# Substitutions in a nanobody against whitefly phosphatidylethanolamine-binding protein

The target is phosphatidylethanolamine-binding protein from *Bemisia tabaci*.

Target sequence: MGTHFLTALPSILNFRHLCIILVVLNQIFSTLSHTGDDILQFKLQTSNIVPLIIPIMPQHELSIVYKHTTVKCGNKINGYEMMEAPVEVTWPAKDDFYYTLFMIGPDSRVREQPIDRNWLHWLVTNIKGNDVGNGDEIAEYCGSLAGYEIGLHRLIYVAFENPSGKKVKLDLKRIDEEAPYEKRTKFDLLNFTKQYGMHKPVAANFAVLDLEFRLPGQ

Starting nanobody, numbered sequentially along the chain: QVQLQESGGGLVQSGGSLRLSCAASRNIFPNSSSGWYRQAPGNQRELVASISSFGLKYYVDSVKGRFTISRDIAENTVYLQMNSLNPEDTAVYYCKGKEYEGLIIEPYWGKGTQVTVSS

Co-folded model of the target and the binder:
């Protein structure tokens, strides 16, 4: 009687310890899942984006969904995947605030000697809330790779809060997709955002363009 | 090849209205920007209005508040509603569309439609 009872007690305690370990592991996993923005922030820092290109760490991930890929904190993409504009662009926006969305390539023409930094791919201002389609497109989306040599190039997406969350008037001439290459070179994001009082980057993301060969039309 | 066909041009008195239509042979408008350009005699062709794949609209200053660009995705058609026309709006109006062929942007132009505004 006592020998069976003592043998059963260790079996029960071992199972309880396993259950506790599994619960603790699940809590650790859940905590790590809640730090998704911390992973973005770590990658923005280690990829030399914050504070060198974006002056202040954004708190949120900018969701960028293309037809054939999604931007995921430094994933590799190719020219075919970015040729057309994203199909969805979202961030945690305040409904009554206005925002400005930038897409830039800081590594034009090469990362090691970026003489054309930053290459301006897209600029939409006066976006009310989270609806990019209601904004003013100042630089039309351009998925052209003309600004890049063979190699790896960062592509940075960032949404800034407009000053006081209000509309702004940008003193920048409209840039069409077919505009000459030079119209998109040397875009100074830091000076531009400072000039217009855009001090708060609220959301960002990035991909790495992997350009292995010269593309047609370059 | 994408073919673009403009319609709705003609002669109208100053202060009048016209609605231009541009029908595409394929459904290109959801995937790329499109727009209206105009060319008066002796001038270069100039952008009048554009609409992006997102539906973002752009107007040159001389037509803001008078012209409205829109599209009907189901009909493969882009429109230009032109109100409060004046003689300076007299031109041939061209529809422009685009298609991506691999990594090359293929621009397409319609044949144009004449808009004449009499004083």
């Amino acid at each position: 009687m006592g020998t069976h009872f003592l043998t059963a007690l260790p079996s029960i305690l071992n199972f309880r310890h396993l259950c506790i370990i599994l619960v603790v592991l699940n809590q650790i996993f859940s905590t790590l899942s809640h730090t998704g923005d911390d992973i973005l922030q770590f990658k923005l820092q280690t990829s030399n984006i914050v504070p060198l290109i974006i002056p202040i760490m954004p708190q949120h991930e900018l969701s960028i969904v293309y037809k054939h890929t999604t931007v995921k904190c430094g994933n590799k993409i190719n020219g075919y995947e970015m040729m057309e504009a994203p199909v969805e662009v979202t961030w945690p926006a305040k409904d009554d605030f206005y925002y400005t969305l930038f897409m830039i390539g800081p590594d034009s023409r090469v990362r090691e000697q970026p003489i054309d930094r930053n290459w301006l791919h897209w600029l939409v201002t006066n976006i009310k809330g989270n609806d990019v389609g209601n904004g003013d497109e100042i630089a039309e989306y351009c998925g052209s790779l003309a600004g890049y040599e063979i190699g790896l190039h960062r592509l940075i997406y960032v949404a800034f809060e407009n000053p006081s969350g209000k509309k702004v008037k940008l003193d920048l001439k409209r840039i069409d997709e077919e505009a000459p290459y030079e119209k998109r070179t040397k875009f100074d994001l830091l000076n531009f955002t400072k000039q217009y009082g855009m001090h708060k980057p609220v959301a960002a993301n990035f991909a790495v363009l992997d350009l292995e060969f010269r593309l047609p039309g370059q | 090849q994408v073919q673009l066909q403009e319609s709705g041009g003609g002669l109208v008195q100053s202060g009048g209205s016209l609605r231009l239509s541009c029908a595409a042979s394929r459904n290109i408008f959801p995937n790329s920007s499109s727009g209206w350009y105009r060319q008066a005699p002796g001038n270069q062709r100039e952008l009048v209005a554009s609409i992006s794949s997102f539906g973002l609209k752009y107007y040159v200053d001389s037509v803001k508040g008078r012209f409205t660009i829109s599209r009907d995705i189901a009909e493969n058609t882009v429109y230009l509603q032109m109100n409060s026309l004046n003689p300076e709006d007299t031109a041939v109006y061209y529809c422009k569309g685009k298609e991506y062929e691999g990594l090359i942007i293929e621009p397409y132009w319609g044949k144009g439609t004449q808009v004449t505004v009499s004083s």

All structures and outcomes here are computed predictions that have not been tested in the laboratory.

## 1. Ile105→Leu

The first variant makes the substitution Ile105→Leu in the nanobody's CDR3 loop, and predicted binding is stronger than for the starting design. Isoleucine rests against the target's Met83 and Glu177, whereas leucine keeps only Glu177.

Elsewhere, the binder's Ser33 and Tyr100 gain hydrogen bonds to target Glu177 and the Met83 backbone, respectively. Its Ser50, Lys98 and Leu103 lose their respective contacts with target Arg174, Glu140 and Gly79. Leucine branches farther from the backbone than isoleucine and may let the loop settle differently, though no single contact explains the gain. This variant becomes the incumbent, the design on which the next is built and against which it is judged.

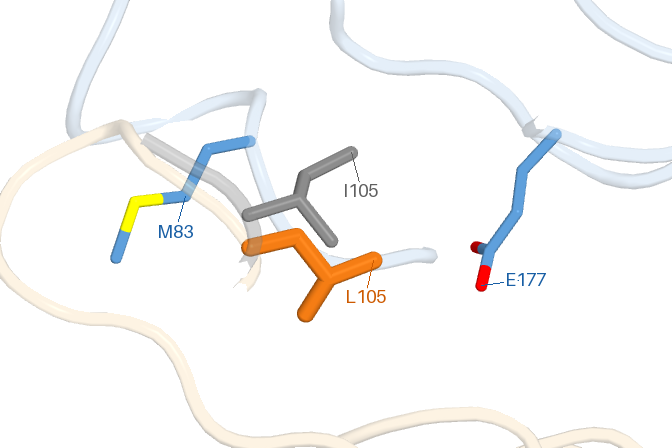
Ile105→Leu, with the old side chain in gray, the new one in orange, and target Met83 and Glu177 in blue. In every panel, a dashed line is a polar contact in that particular model; the discussion ignores those that don't recur across predictions.

## 2. Asn31→Ser and Lys96→Ser

With Asn31→Ser in CDR1 and Lys96→Ser in CDR3, computed binding goes down. In the incumbent, Asn31 lies against target Glu84, and Lys96 forms a salt bridge with target Glu178. The variant cannot be placed reliably on the target, so its contacts are unknown. Losing the charge pair is a plausible cause, but this comparison cannot separate the two substitutions. Neither is kept.

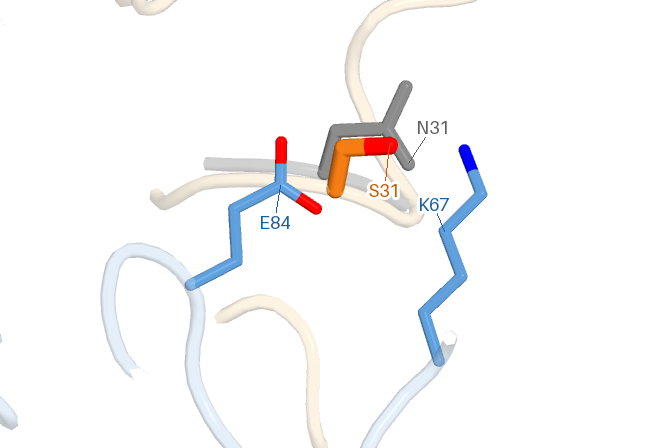
Asn31→Ser beside target Lys67 and Glu84.

## 3. Leu56→Asn

Leu56→Asn, in CDR2, makes predicted binding much stronger. Leucine lies across target Val124, Val132, Gly133, Gly135 and Glu137. Asparagine stays against Gly133 and Glu137 and adds hydrogen bonds to the backbone of Val132, Gly133 and Gly135.

Glycine has no side chain to shield its backbone, so a glycine-rich surface can be more polar than its sequence suggests. Leucine can only cover those polar groups, while an amide can bond with them, which probably accounts for the gain. Asn56 is carried forward.

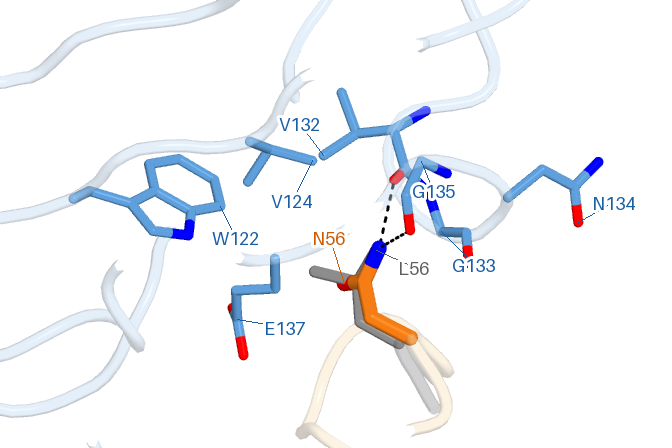
Leu56→Asn with target Trp122, Val124, Val132 through Gly135, and Glu137.

## 4. Phe54→Leu

Computed binding goes up with Phe54→Leu, also in CDR2. The phenylalanine ring reaches target Ala85, Pro86, Val87, Val89, Trp122 and Val132, while leucine settles against just Trp122 and Val132. Touching more residues need not mean fitting better: the smaller, more flexible side chain may sit more comfortably in this hydrophobic patch. Leu54 joins the incumbent.

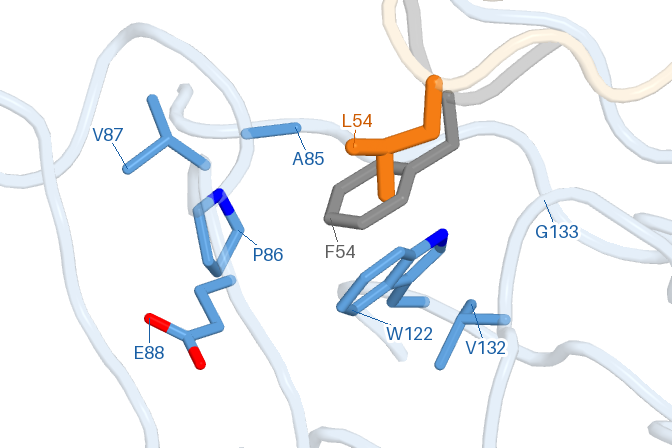
Phe54→Leu among target Ala85 through Glu88, Trp122, Val132 and Gly133.

## 5. Leu54→Ile

The next variant carries Leu54→Ile, and its predicted binding is much weaker. Both isomers touch target Trp122 and Val132. Elsewhere, binder Ser33 gains a hydrogen bond to target Glu177, and binder Ser50 loses one to target Arg174 that the incumbent has regained.

These changes do not readily explain so large a drop. One possibility is that isoleucine's branch at the beta carbon, next to the backbone, suits this loop poorly. Leu54 stays.

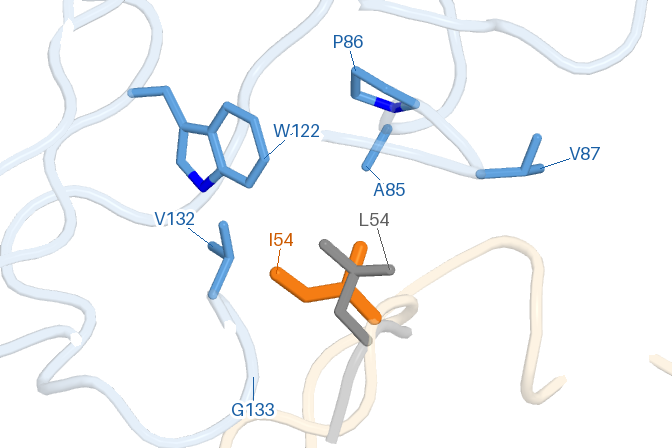
Leu54→Ile with target Ala85, Pro86, Val87, Trp122, Val132 and Gly133.

## 6. Tyr100→Asn

Tyr100→Asn in CDR3 sends computed binding up. Tyrosine lies against target Met83 and Glu84 and hydrogen-bonds to the Met83 backbone. Asparagine retains only the nonbonded contact with Met83, while binder Leu105 shifts from target Glu177 to Met83.

The lost contacts offer no obvious reason for a gain, although removing the bulky ring may give the loop room to arrange itself around the methionine. Asn100 is kept.

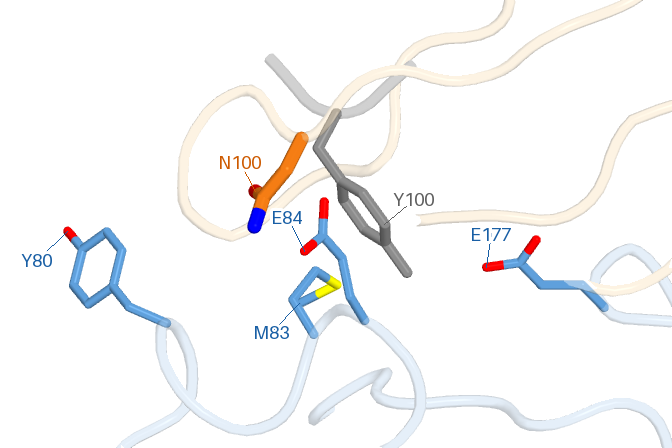
Tyr100→Asn near target Tyr80, Met83, Glu84 and Glu177.

## 7. Ser52→Thr

After Ser52→Thr in CDR2, computed binding goes down sharply. Either residue only grazes target Glu137, and binder Lys98 trades its salt bridge with target Glu178 for one with Glu140. The contacts leave the size of the loss unexplained. Threonine's extra methyl group might crowd the loop that presents Leu54 and Asn56. The incumbent retains Ser52.

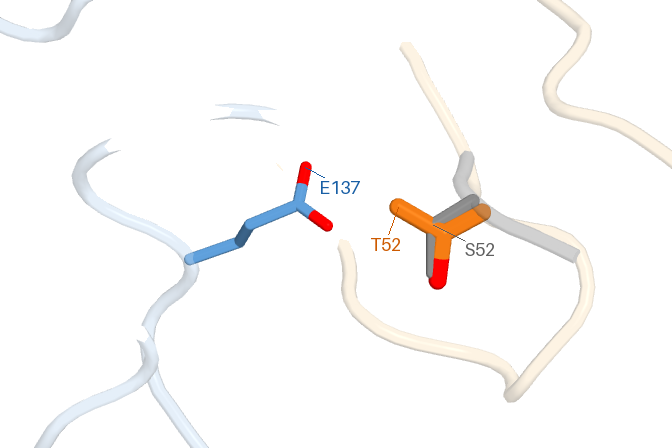
Ser52→Thr next to target Glu137.

## 8. Lys96→Glu

Reversing a CDR3 charge with Lys96→Glu leaves predicted binding much weaker. Lysine pairs with target Glu178, while the glutamate variant yields no trustworthy bound arrangement. The likely reason is that an attraction has become a repulsion in an acidic region that also includes target Glu177. This fits variant 2, which also removes the lysine, and here the position is changed alone. Lys96 remains.

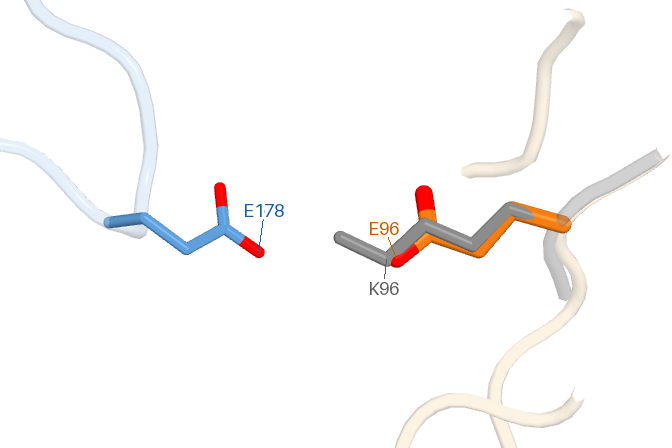
Lys96→Glu near target Glu178, with the variant laid onto the earlier design's pose.

## 9. Leu105→Gln

Predicted binding is weaker with Leu105→Gln in CDR3. The incumbent's leucine sits against target Met83, whereas glutamine merely brushes Glu177. Binder Asn100 gains a hydrogen bond to target Glu84, but binder Lys98 loses its salt bridge to Glu178. A polar amide is probably a poorer neighbor for methionine than leucine is. Together with variant 1, this suggests that both shape and hydrophobicity matter here, and Leu105 is retained.

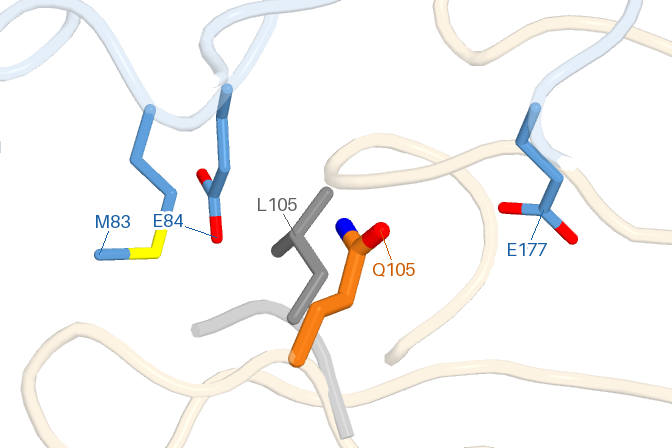
Leu105→Gln with target Met83, Glu84 and Glu177.

## 10. Tyr58→Asp and Ile104→Val

This variant combines Tyr58→Asp in CDR2 with Ile104→Val in CDR3, and computed binding goes down steeply. Tyr58 leans against target Arg174, and aspartate keeps that contact while adding a salt bridge. Ile104 meets target Gly217, whereas valine only skims Met83. Binder Lys98 also loses its bridge to target Glu178.

A new salt bridge is therefore no guarantee of improvement. Aspartate is costly to strip of water and may not replace the broad surface that a ring offers arginine, but either substitution could be responsible. Both are discarded.

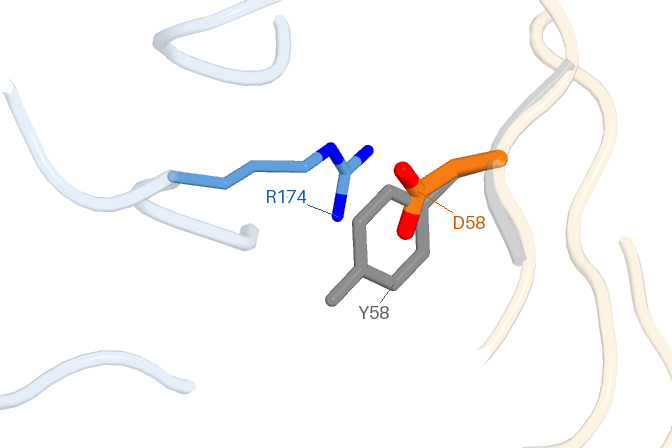
Tyr58→Asp beside target Arg174.

## 11. Ser33→Thr

Ser33→Thr in CDR1 leaves predicted binding essentially unchanged. Both residues hydrogen-bond to target Glu140, with threonine also pressing against it, so the shared hydroxyl seems to be what matters. Binder Lys98 switches from target Glu178 to Glu140, just as in variant 7, which makes that switch alone an unlikely cause of the earlier drop. With no clear gain, Ser33 stays.

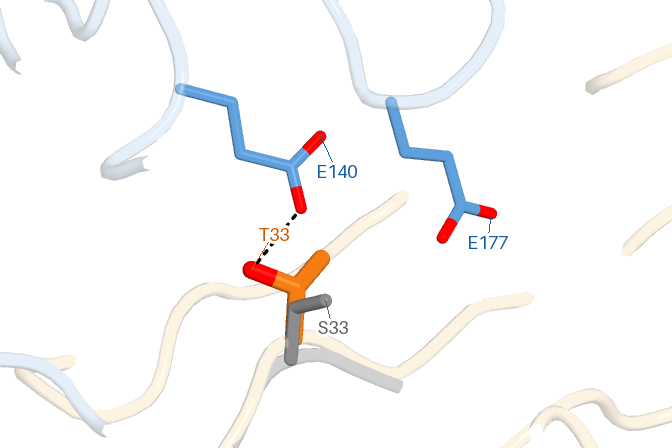
Ser33→Thr with target Glu140 and Glu177.

## 12. Leu54→Val

When CDR2 takes Leu54→Val, computed binding goes down. In the current incumbent, leucine nestles against target Val87, Trp122 and Val132. Valine makes only glancing contact with Pro86, Trp122 and Gly133. Binder Lys96 gains a salt bridge to target Glu177, and Lys98 again trades Glu178 for Glu140.

Valine looks too short to fill the patch. Length cannot be the whole story, since isoleucine also fares poorly, and their shared beta branching may contribute. The incumbent keeps Leu54.

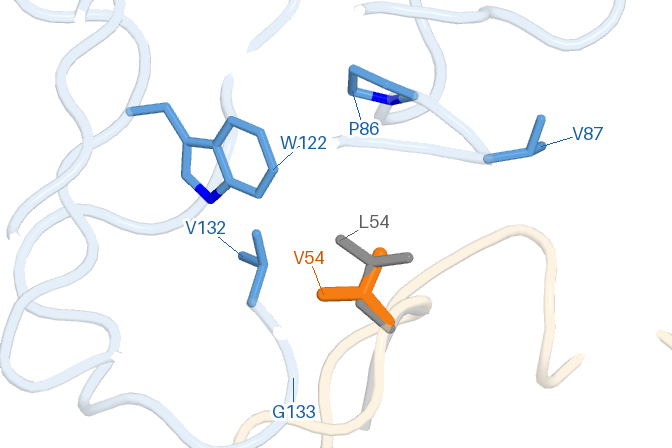
Leu54→Val among target Pro86, Val87, Trp122, Val132 and Gly133.

## 13. Asn31→Ser and Ser32→His

Two neighboring CDR1 substitutions, Asn31→Ser and Ser32→His, together make predicted binding stronger. Beforehand, Asn31 only brushes target Lys67 and Glu84, and Ser32 has no consistent partner. Now Ser31 sits against Glu84 and hydrogen-bonds to it, while His32 touches both Glu84 and Glu177 and hydrogen-bonds to the latter. Binder Lys98 gains close contact with target Glu178, and binder Leu105 moves from Met83 to Glu177.

Hydroxyl and imidazole groups can both donate hydrogen bonds to carboxylates, which plausibly suits this acidic surface. Neither substitution is tested alone, so the credit belongs to the pair, and both enter the incumbent.

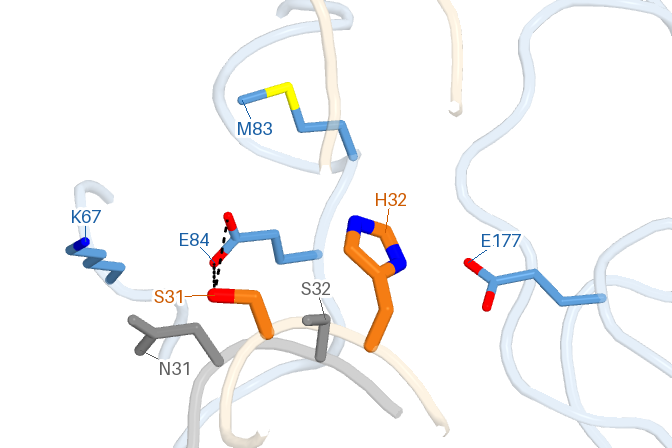
Asn31→Ser and Ser32→His with target Lys67, Met83, Glu84 and Glu177.

## 14. Gly102→Ala

With Gly102→Ala in CDR3, predicted binding is weaker. Glycine lightly touches target Tyr80 and Met83, and alanine makes no lasting contact. The effects reach CDR1, where Ser31 loses its hold on target Glu84, including the hydrogen bond, and His32 no longer lies closely against Glu177. Glycine allows backbone angles that alanine disfavors, so the methyl group may reshape CDR3 and shift how the nanobody sits. Gly102 is retained.

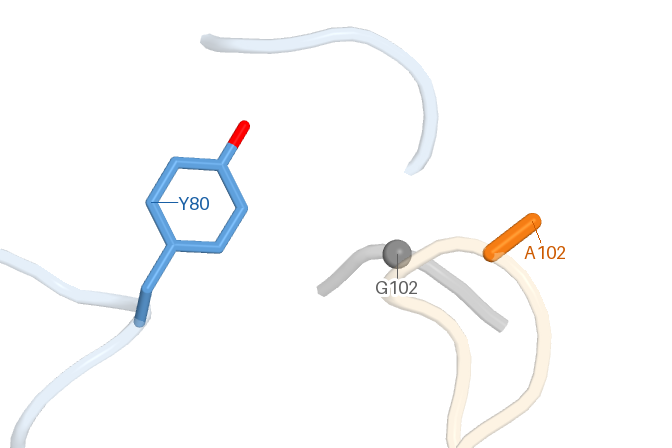
Gly102→Ala near target Tyr80.

## 15. Ile104→Glu

Computed binding holds about level with Ile104→Glu in CDR3. Neither side chain engages the target consistently here, which probably explains why so large a chemical change matters so little. That tolerance points toward Tyr58→Asp as the trouble in variant 10, though both the replacement at 104 and the surrounding design differ. The incumbent is unchanged.

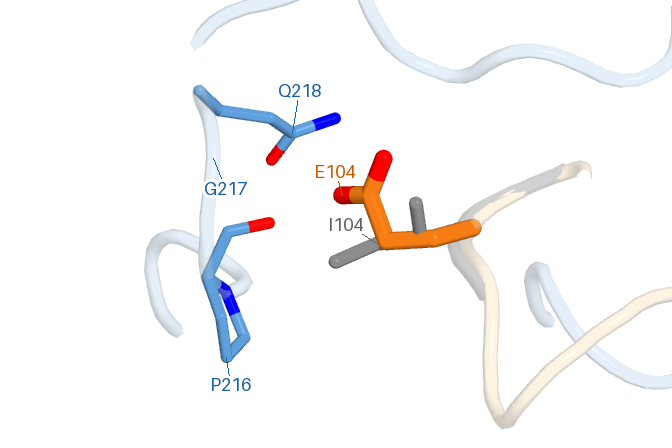
Ile104→Glu with target Pro216, Gly217 and Gln218.

## The resulting design

The best design overall is variant 13, which carries Asn31→Ser, Ser32→His, Phe54→Leu, Leu56→Asn, Tyr100→Asn and Ile105→Leu. Its predicted binding is much stronger than the starting nanobody's, and its interface is modelled with confidence.

Final sequence: QVQLQESGGGLVQSGGSLRLSCAASRNIFPSHSSGWYRQAPGNQRELVASISSLGNKYYVDSVKGRFTISRDIAENTVYLQMNSLNPEDTAVYYCKGKENEGLILEPYWGKGTQVTVSS

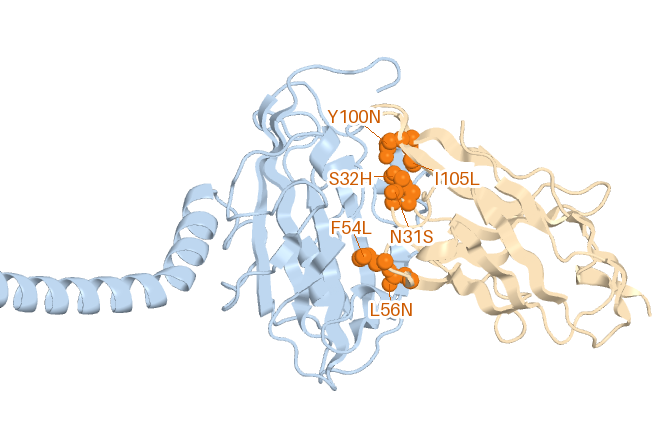
The whole final complex, with the target in pale blue, the binder in pale orange, and side chains that differ from the start as orange spheres.

## What this target wants from a binder

The predictions favor positive charges and hydrogen-bond donors facing the target's glutamates. Binder Lys96 pairs with Glu178, and Lys98 with Glu140, Glu177 and Glu178. In CDR1, Ser31 and His32 together engage Glu84 and Glu177, and either serine or threonine at 33 serves Glu140.

In CDR2, they favor asparagine at 56 to bond with the target backbone around Gly133, and leucine at 54 against target Trp122 and Val132. Serine is preferred at 52, while Ser50 and Tyr58 meet target Arg174. In CDR3, the favored arrangement has compact Asn100 by target Met83, flexible Gly102, hydrophobic Leu103 against target Gly79, Tyr80 and Leu215, and leucine at 105.

The predictions argue against a negative charge at binder position 96, beta-branched residues at 52 or 54, alanine at 102, glutamine at 105 and, less certainly, aspartate at 58. Across these sites, they reward side chains that match the local shape and polarity, even when those touch less of the target.